# A nanobody against the HscB J domain: interface review

The nanobody covers a mostly helical surface on the J domain of the co-chaperone HscB homolog from Neisseria meningitidis serogroup C / serotype 2a. Leucines, phenylalanines and methionines make much of this surface hydrophobic, with arginines, threonines, a glutamine and a glutamate among and around them. All structures and binding effects described here come from a structure prediction model, not from experiments.

Target sequence: QYFTLFRIEPAFDIDTENLEQTYRALAARFHPDKFASASAFEQKQAVMMSSTINDAYRTLKNPIDRAAYLLKT

Starting nanobody: EVQLVESGGGLVQPGGSLRLSCAASGRIDLIIFMAWYRQAPGKGRELVAGIILGKPPNYADSVKGRFTISRDNAKNTLYLQMNSLRPEDTAVYYCVALALVRPRGSGLLGGWNDYWGQGTLVTVSS

In silico complex, binder last:
């Protein structure tokens, strides 16, 4: 599902520039500035969303971790 | 193009139970977040419970221990089991999904969008 999150076809080699661009768009969507006036609970949900996006990005950005993820799926 | 349809609302006495359902349909590539919000008369909309893909459910303090959120990923359906209902739980309950939808045609990028259902009324009154 990590590849789908960034609209990338599963592969050992990927367009890392495209990965970076889609990551920036998703990260901006959940940036804390967007939730400054939200409830504490909603702010916590935004942080958890950011964490999920960051975990997926870090896995796919690193070629070794990407390969391990791809072989597991 | 994505539709969320809530059901299961109604009138119930204090201490009673209801189960809400929210069915998501349409051309959905991925739903990363689903949640229930509620809006009581004269109040703002508040987040009640949510599920982030791959994470345990989260709840507002006011409903912890009484409400259980769950998701059937195969059917893209979200549930809210509401037990020990109180008059202050009276509200319109809305289902929300943050979904990635594949664009049609020309190569424009699809985006992550928030989708909202029509709401289902829950009234807790003796």
């Amino acid at each position: 599902q990590y590849f789908t999150l960034f609209r990338i076809e599963p592969a050992f080699d990927i367009d890392t520039e495209n990965l970076e661009q889609t990551y920036r768009a998703l990260a901006a969507r959940f940036h804390p500035d967007k939730f400054a006036s939200a409830s504490a609970f909603e702010q916590k949900q935004a942080v958890m969303m950011s964490s999920t996006i960051n975990d997926a990005y870090r896995t796919l950005k690193n070629p070794i971790d990407r390969a391990a993820y791809l072989l597991k799926t | 193009e994505v539709q969320l349809v809530e059901s299961g609302g109604g009138l119930v006495q204090p201490g009673g139970s209801l189960r809400l359902s929210c069915a998501a349909s349409g051309r959905i590539d991925l739903i990363i977040f689903m949640a229930w919000y509620r809006q009581a008369p004269g109040k703002g909309r508040e987040l009640v419970a949510g599920i982030i893909l791959g994470k345990p459910p989260n709840y507002a303090d006011s409903v912890k221990g009484r409400f259980t959120i769950s998701r059937d990923n195969a059917k893209n359906t979200l549930y809210l089991q509401m037990n020990s209902l109180r008059p202050e739980d009276t509200a319109v309950y809305y289902c929300v999904a943050l979904a990635l939808v594949r664009p049609r045609g020309s190569g424009l990028l699809g985006g992550w969008n928030d989708y909202w259902g029509q709401g289902t009324l829950v009234t807790v009154s003796s």

Numbering runs sequentially along each chain, without an antibody scheme. Target residues are labelled as such, and all others are the binder's.

At the start, the CDR1 loop touches target Thr4 and Met49. CDR2 and the nearby framework cover the helical stretch from target Phe41 to Thr52, while CDR3 meets target Leu5, Arg7, Leu26, Arg29 and Phe30. Each mutant is made from, and compared with, the working design, meaning the best sequence so far.

## The loops around target Met48 and Arg7

The first mutant swaps Asp29 to Leu in CDR1 and Lys55 to Gly in CDR2. Asp29 only grazes target Thr4, while Lys55 rests on target Met48 and Thr52. Computed binding stays about level, and the starting design is kept. The mutant cannot be placed reliably on the target, so its contacts offer no explanation.

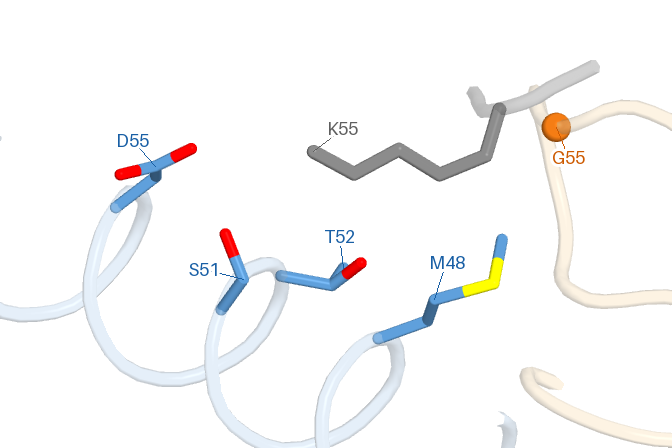
Lys55 to Gly near target Met48, Ser51 and Thr52, with the old side chain gray, the new one orange and target residues blue. These views use one predicted model apiece and draw its polar contacts as dashes; the discussion ignores those that don't recur across predictions.

Leu53 to Arg comes with Asn58 to Leu, both in CDR2. Leu53 has no stable partner, whereas Asn58 lies against target Phe41 and Met48 and hydrogen bonds to target Gln45. Computed binding goes down. The new pose is uncertain, but a leucine side chain cannot form that hydrogen bond, which may contribute.

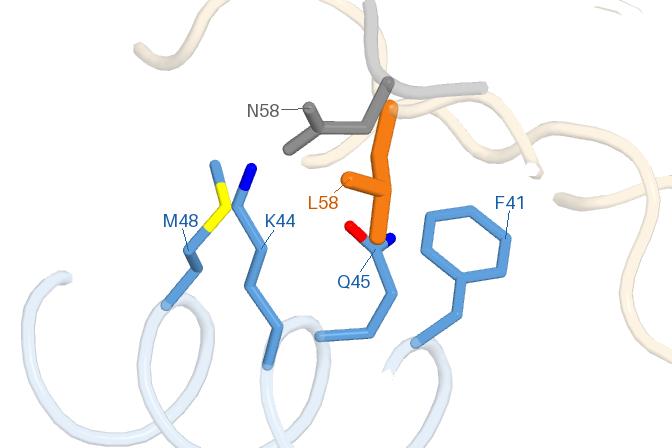
Asn58 to Leu, overlaid on the earlier design's pose, beside target Phe41, Gln45 and Met48.

In CDR3, Leu100 to Trp replaces a side chain that leans on target Arg7, and Gly110 to Tyr replaces a residue that just brushes it. Together they send computed binding down. No dependable pose emerges, so crowding by two large rings is only a possibility.

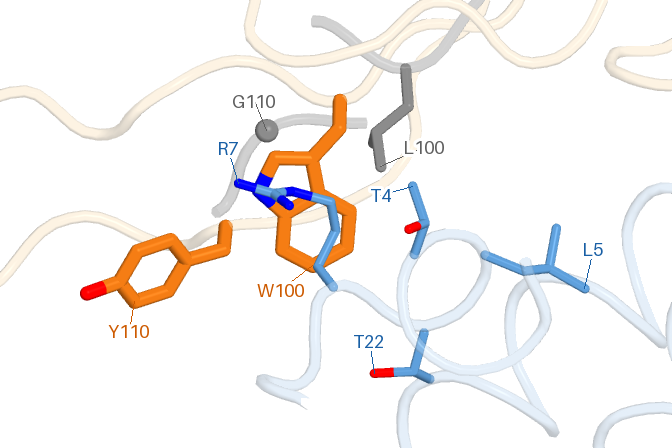
Leu100 to Trp and Gly110 to Tyr, with target Thr4, Leu5, Arg7 and Thr22.

The next mutant pairs Asn58 to Tyr with Trp112 to Tyr. Asn58 bonds to target Gln45, and Trp112 in CDR3 covers target Leu5 and Leu26. Computed binding drops, again without a trustworthy pose. Tyrosine may be too bulky at the first site, too small to cover both leucines at the second, or both.

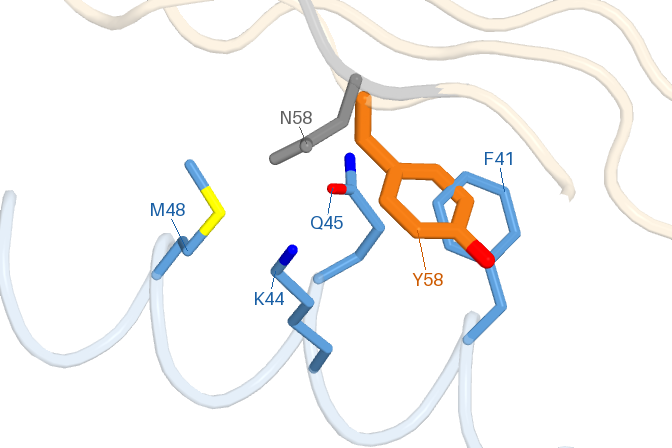
Asn58 to Tyr, superimposed on the earlier design's pose, among target Phe41, Lys44, Gln45 and Met48.

## CDR1 and CDR2 along the methionine helix

Ile32 to Leu and Phe33 to Tyr alter adjacent CDR1 residues that both touch target Met49. Computed binding goes up sharply, and this mutant becomes the working design. Leu32 now reaches target Leu5, while Tyr33 stays on target Met49. In CDR2, the Leu53 backbone gains a hydrogen bond to target Thr52, and Lys55 both touches and hydrogen bonds to target Ser51. These conservative swaps may let both loops settle more snugly, though their separate shares are unknown.

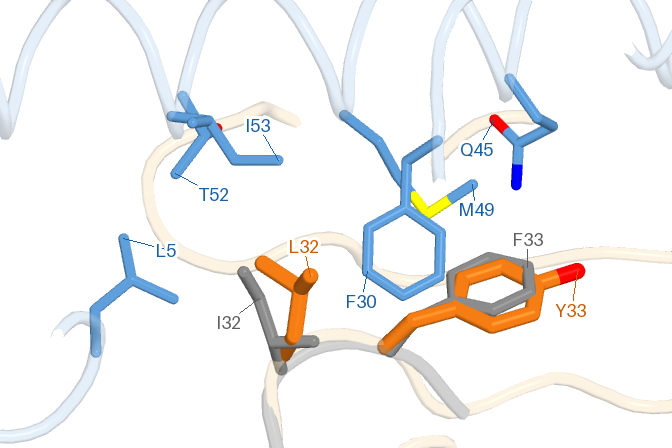
Ile32 to Leu and Phe33 to Tyr, shown with target Leu5, Phe30, Met49 and Thr52.

On that background, Tyr33 to His is combined with Ile52 to Asn. Tyr33 contacts target Met49, and Ile52 spans target Gln45, Met48 and Met49. The result is a fall in computed binding. His33 keeps its contact, while Asn52 hydrogen bonds to target Gln45 and touches target Met48 but leaves target Met49. The new polar bond probably fails to repay the loss of hydrophobic cover over the methionines.

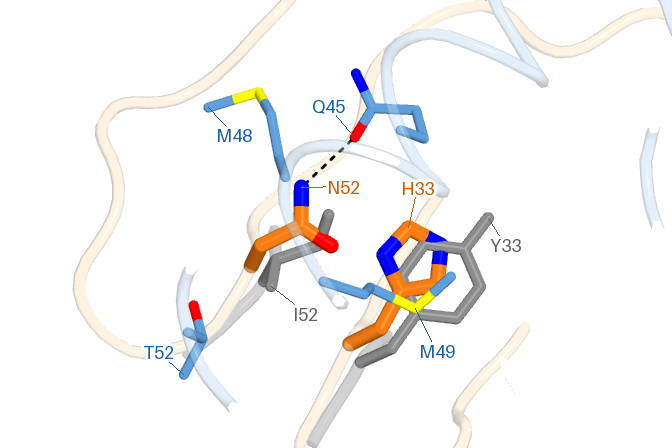
Ile52 to Asn and Tyr33 to His beside target Gln45, Met48, Met49 and Thr52.

Another mutant carries Asn58 to Ile and Gly105 to Lys. In this working design, Asn58 touches target Phe41, Lys44 and Met48 and hydrogen bonds to target Lys44 and Gln45, while Gly105 skims target Arg7. Computed binding moves down. Ile58 fits against target Phe41, Gln45 and Met48 without the hydrogen bonds, and Lys105 finds no lasting partner. The missing bonds are a plausible cause, even though the Trp112 backbone gains one to target Arg29.

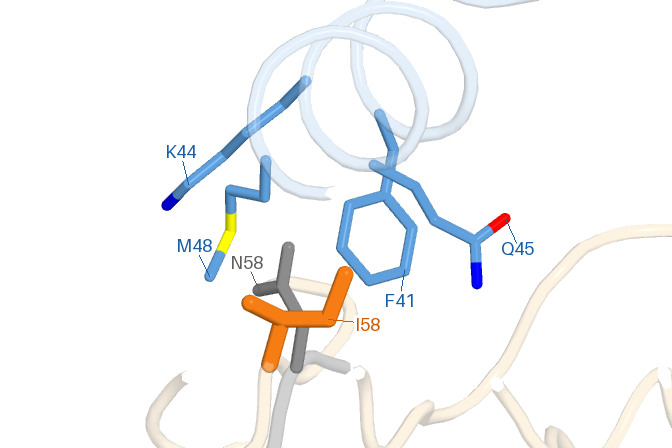
Asn58 to Ile among target Phe41, Lys44, Gln45 and Met48.

## The hydrophobic patch around target Phe30 and Met49

Leu98 to Phe and Leu109 to Ile both lie in CDR3. Leu98 touches target Phe30, and Leu109 lies across target Ala25, Leu26 and Arg29. Computed binding rises, so both swaps enter the working design. Phe98 spreads over target Leu26, Arg29 and Phe30, while Ile109 keeps only target Ala25. The larger ring seems to take over the surface that position 109 gives up.

Contacts shift elsewhere too. Target Arg7 gains a salt bridge with Asp29 and a hydrogen bond to the Val101 backbone, although the like-charged Arg102 also comes close. CDR2 loses its hydrogen bonds to target Ser51 and Thr52.

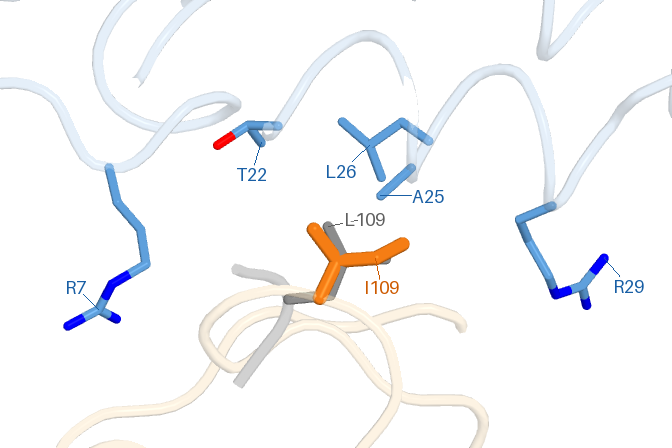
Leu109 to Ile, with target Ala25, Leu26 and Arg29.

Ile52 to Tyr is then paired with Phe98 to Gln. Ile52 sits on target Met48 and Met49, and Phe98 on target Leu26, Arg29 and Phe30. Computed binding goes down steeply, and the model finds no reliable placement. A polar glutamine is probably a poor substitute for the ring, and tyrosine may also fit badly against the methionines.

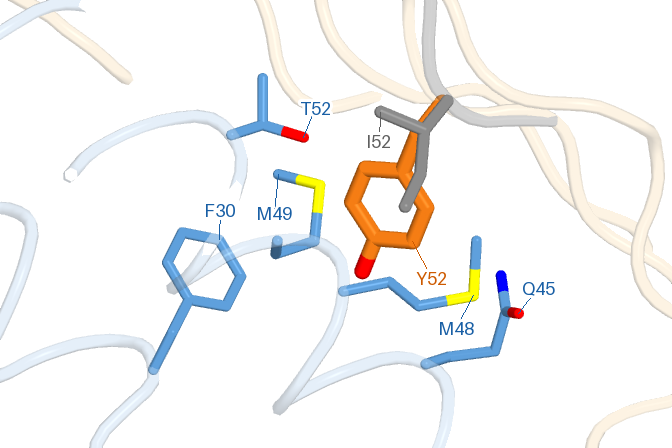
Ile52 to Tyr, laid onto the earlier design's pose, near target Gln45, Met48 and Met49.

Leu32 to Asp changes the residue bridging target Leu5 and Met49, while Phe98 to Ile changes the ring over target Leu26, Arg29 and Phe30. A large drop in computed binding follows, with the pose left uncertain. Burying a carboxylate among hydrophobic side chains is usually costly, and isoleucine offers less surface than phenylalanine, so either swap could be responsible.

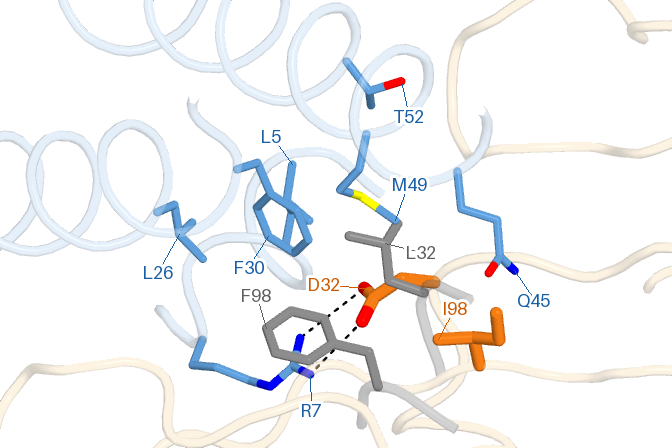
Leu32 to Asp and Phe98 to Ile, with target Leu5, Leu26, Phe30 and Met49.

Ile52 to Tyr returns, this time with Leu100 to Asp. Ile52 covers target Met48 and Met49, and Leu100 rests against target Arg7. Computed binding falls a long way. Asp100 makes a salt bridge with target Arg7, but the Val101 backbone bond to that arginine disappears. Tyr52 touches target Gln45 and Met49 and leaves target Met48, while Tyr33 moves from target Met49 to target Arg29 and Phe30. The bulk of Tyr52 may be displacing its neighbour, and the new salt bridge does not rescue the pair.

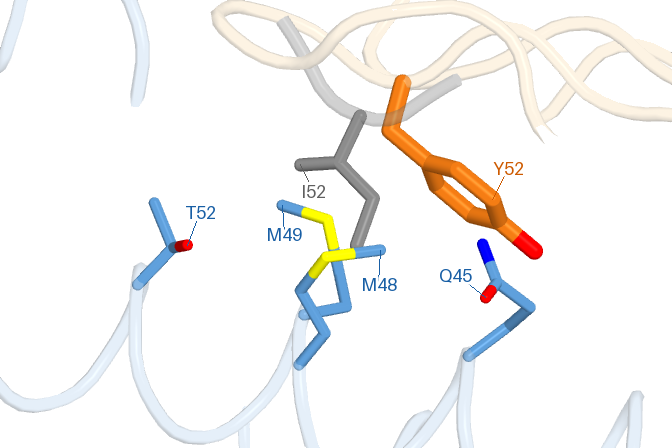
Ile52 to Tyr beside target Gln45, Met48, Met49 and Thr52.

## The flanks at target Gln45 and the arginines

Two CDR2 residues are shortened, Lys55 to Ser and Asn58 to Ser. Lys55 now has only glancing contact with target Met48 and Thr52. Asn58 touches target Phe41, Gln45 and Met48 and hydrogen bonds to the glutamine. Computed binding is essentially unchanged, and the working design stands. Ser55 grazes target Met48, while Ser58 retains target Phe41 and the bond to target Gln45, suggesting that a small hydroxyl can do the amide's main job.

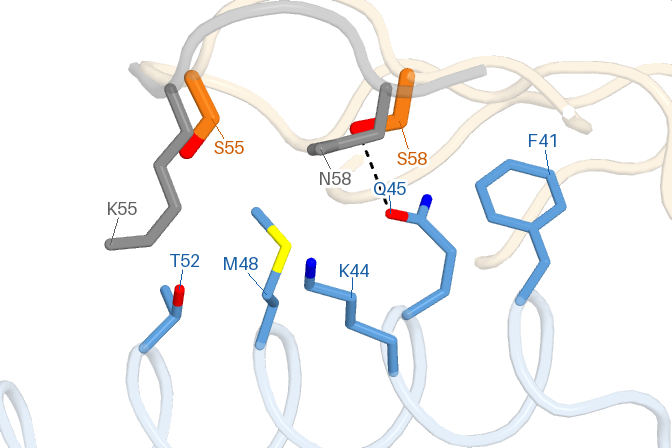
Asn58 to Ser and Lys55 to Ser along target Phe41, Gln45, Met48 and Thr52.

Asn58 to Phe replaces the same partner of target Gln45, and Leu108 to Glu replaces a CDR3 residue lying on target Arg29. This pair takes computed binding down. Phe58 touches target Phe41 and Met48 but makes no hydrogen bond, and Glu108 forms no stable contact despite its complementary charge. Target Arg7 also loses its bonds to Asp29 and Val101, so losses on both flanks may contribute.

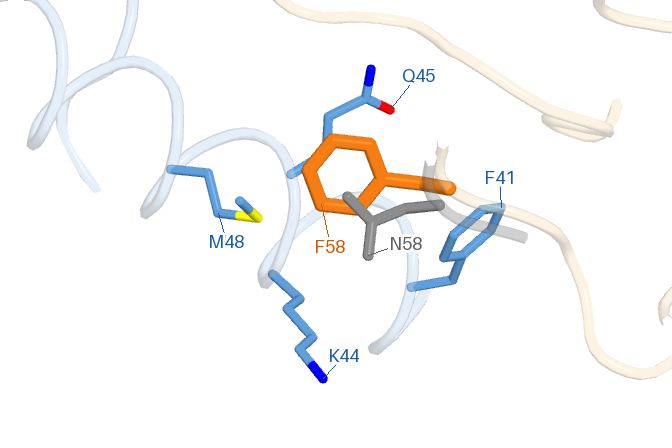
Asn58 to Phe, with target Phe41, Lys44, Gln45 and Met48.

Arg102 to Lys and Arg104 to Ser alter two positive CDR3 residues near target Arg7, with Arg104 in direct contact. Computed binding hardly moves, and neither swap is kept. Neither new side chain holds on to the target, and Leu108 leaves target Arg29. Any relief of charge repulsion may be small or offset by lost packing.

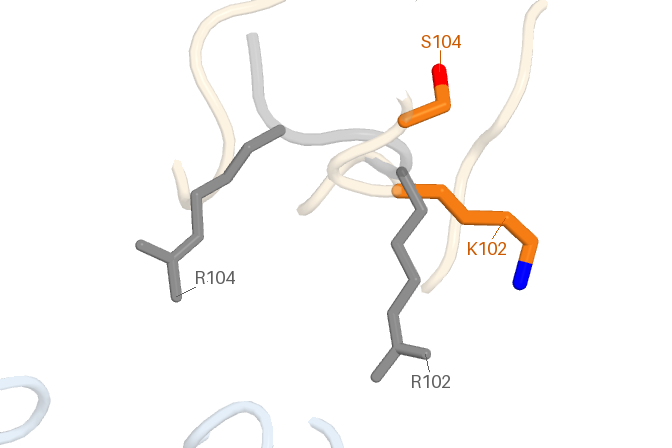
Arg104 to Ser and Arg102 to Lys, with the old binder laid onto the new pose and no target residue near enough to draw.

Back in CDR2, Lys55 to Met accompanies Asn58 to His. Lys55 scarcely reaches target Met48 and Thr52, while Asn58 holds its bond to target Gln45. Computed binding goes down by a wide margin. Met55 settles on target Met48 and His58 touches target Phe41 and Met48, but the hydrogen bond is gone, as is the contact of Leu108 with target Arg29. Histidine can hydrogen bond, so size and geometry probably matter here as well as polarity.

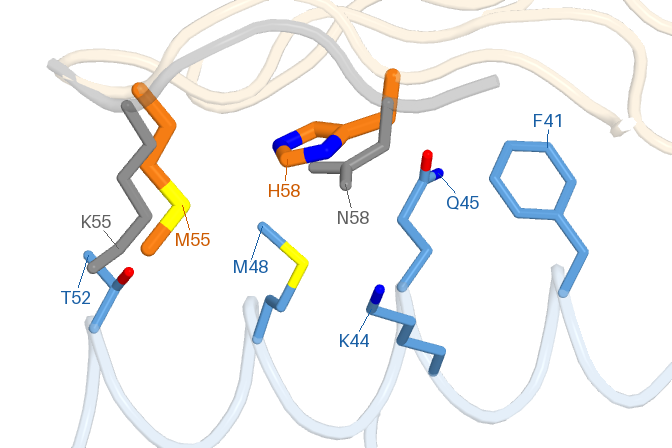
Asn58 to His and Lys55 to Met near target Phe41, Gln45, Met48 and Thr52.

Asn58 to Ser is next combined with Phe98 to Leu, changing the partner of target Gln45 and the ring across target Leu26, Arg29 and Phe30. Computed binding drops heavily. Ser58 keeps target Phe41 and the hydrogen bond, but Leu98 reaches only target Phe30. Since Ser58 is tolerated alongside Ser55, losing the ring is the likelier cause.

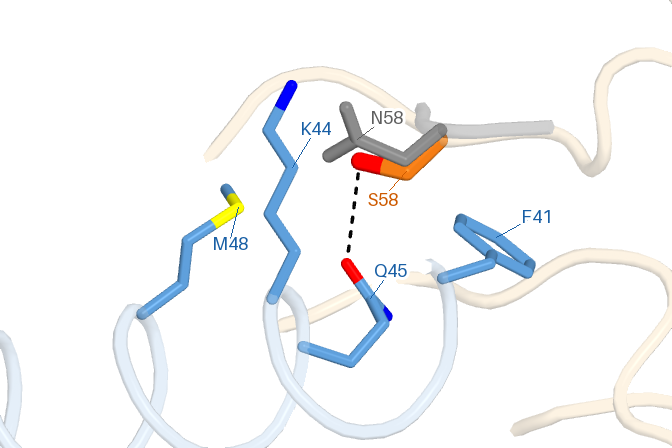
Asn58 to Ser among target Phe41, Lys44, Gln45 and Met48.

Asn58 to Ser is also paired with Gly111 to Glu. Asn58 contacts target Phe41, Gln45 and Met48, whereas Gly111 in CDR3 has no regular partner. Computed binding goes up, and both swaps are kept. Ser58 again touches target Phe41 and bonds to target Gln45. Glu111 only brushes target Arg7, which loses its bonds to Asp29 and Val101 but is also no longer close to Arg102. An acid may temper the positive charge in this region, but the contacts do not clearly explain the gain, and neither swap is tested alone.

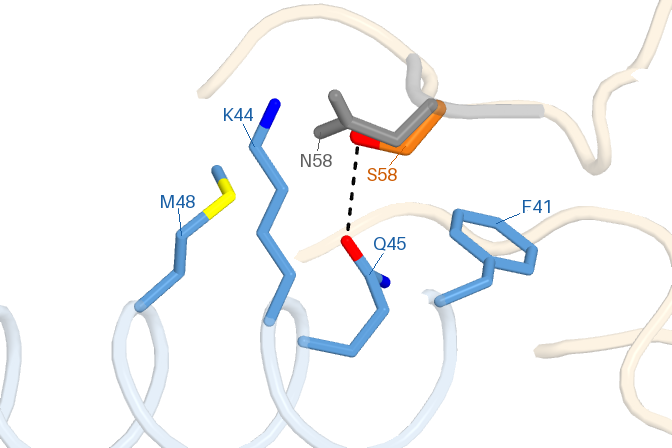
Asn58 to Ser beside target Phe41, Lys44, Gln45 and Met48.

## The whole interface

This last mutant is the best of the series, with computed binding far above the start. It carries Ile32 to Leu, Phe33 to Tyr, Asn58 to Ser, Leu98 to Phe, Leu109 to Ile and Gly111 to Glu, and its interface is predicted with confidence.

Final nanobody: EVQLVESGGGLVQPGGSLRLSCAASGRIDLILYMAWYRQAPGKGRELVAGIILGKPPSYADSVKGRFTISRDNAKNTLYLQMNSLRPEDTAVYYCVAFALVRPRGSGLIGEWNDYWGQGTLVTVSS

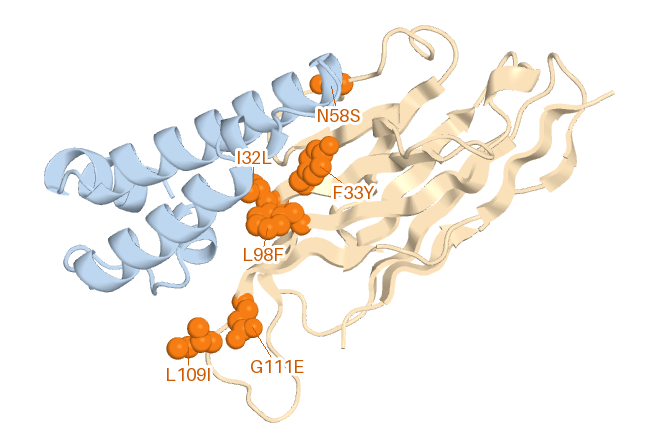
The whole final complex, with the target pale blue, the binder pale orange and side chains that differ from the start as orange spheres.

The predictions favor a closely fitted hydrophobic centre. Position 98 suits an aromatic ring spanning target Leu26, Arg29 and Phe30. Leu32 and Tyr33 cover target Met49, with the leucine also reaching target Leu5, and the compact, branched Ile52 lies across both target methionines. Trp112 covers target Leu5 and Leu26 and hydrogen bonds to the backbone of the former.

On the flanks, they favor a small polar residue at position 58, Ser or Asn, that bonds to target Gln45. Leu100, Ile109 and the Gly110 backbone meet target Arg7. Several other contacts persist but are never varied: Leu30 on target Thr4, Leu47 and Ala60 on target Phe41, the Tyr37 hydrogen bond to target Glu42, and the Asp114 salt bridge with target Arg29. Positions 55, 102 and 104 appear to allow some change.

With the caution that every swap comes in a pair, the predictions argue against a charge at 32, Asn or Tyr at 52, hydrophobic or ring-bearing residues at 58, and smaller or polar residues at 98. They also disfavor trading a packed leucine for an acid beside a target arginine. The one added acid they favor, in combination with Ser58, sits where there is no packing side chain to lose.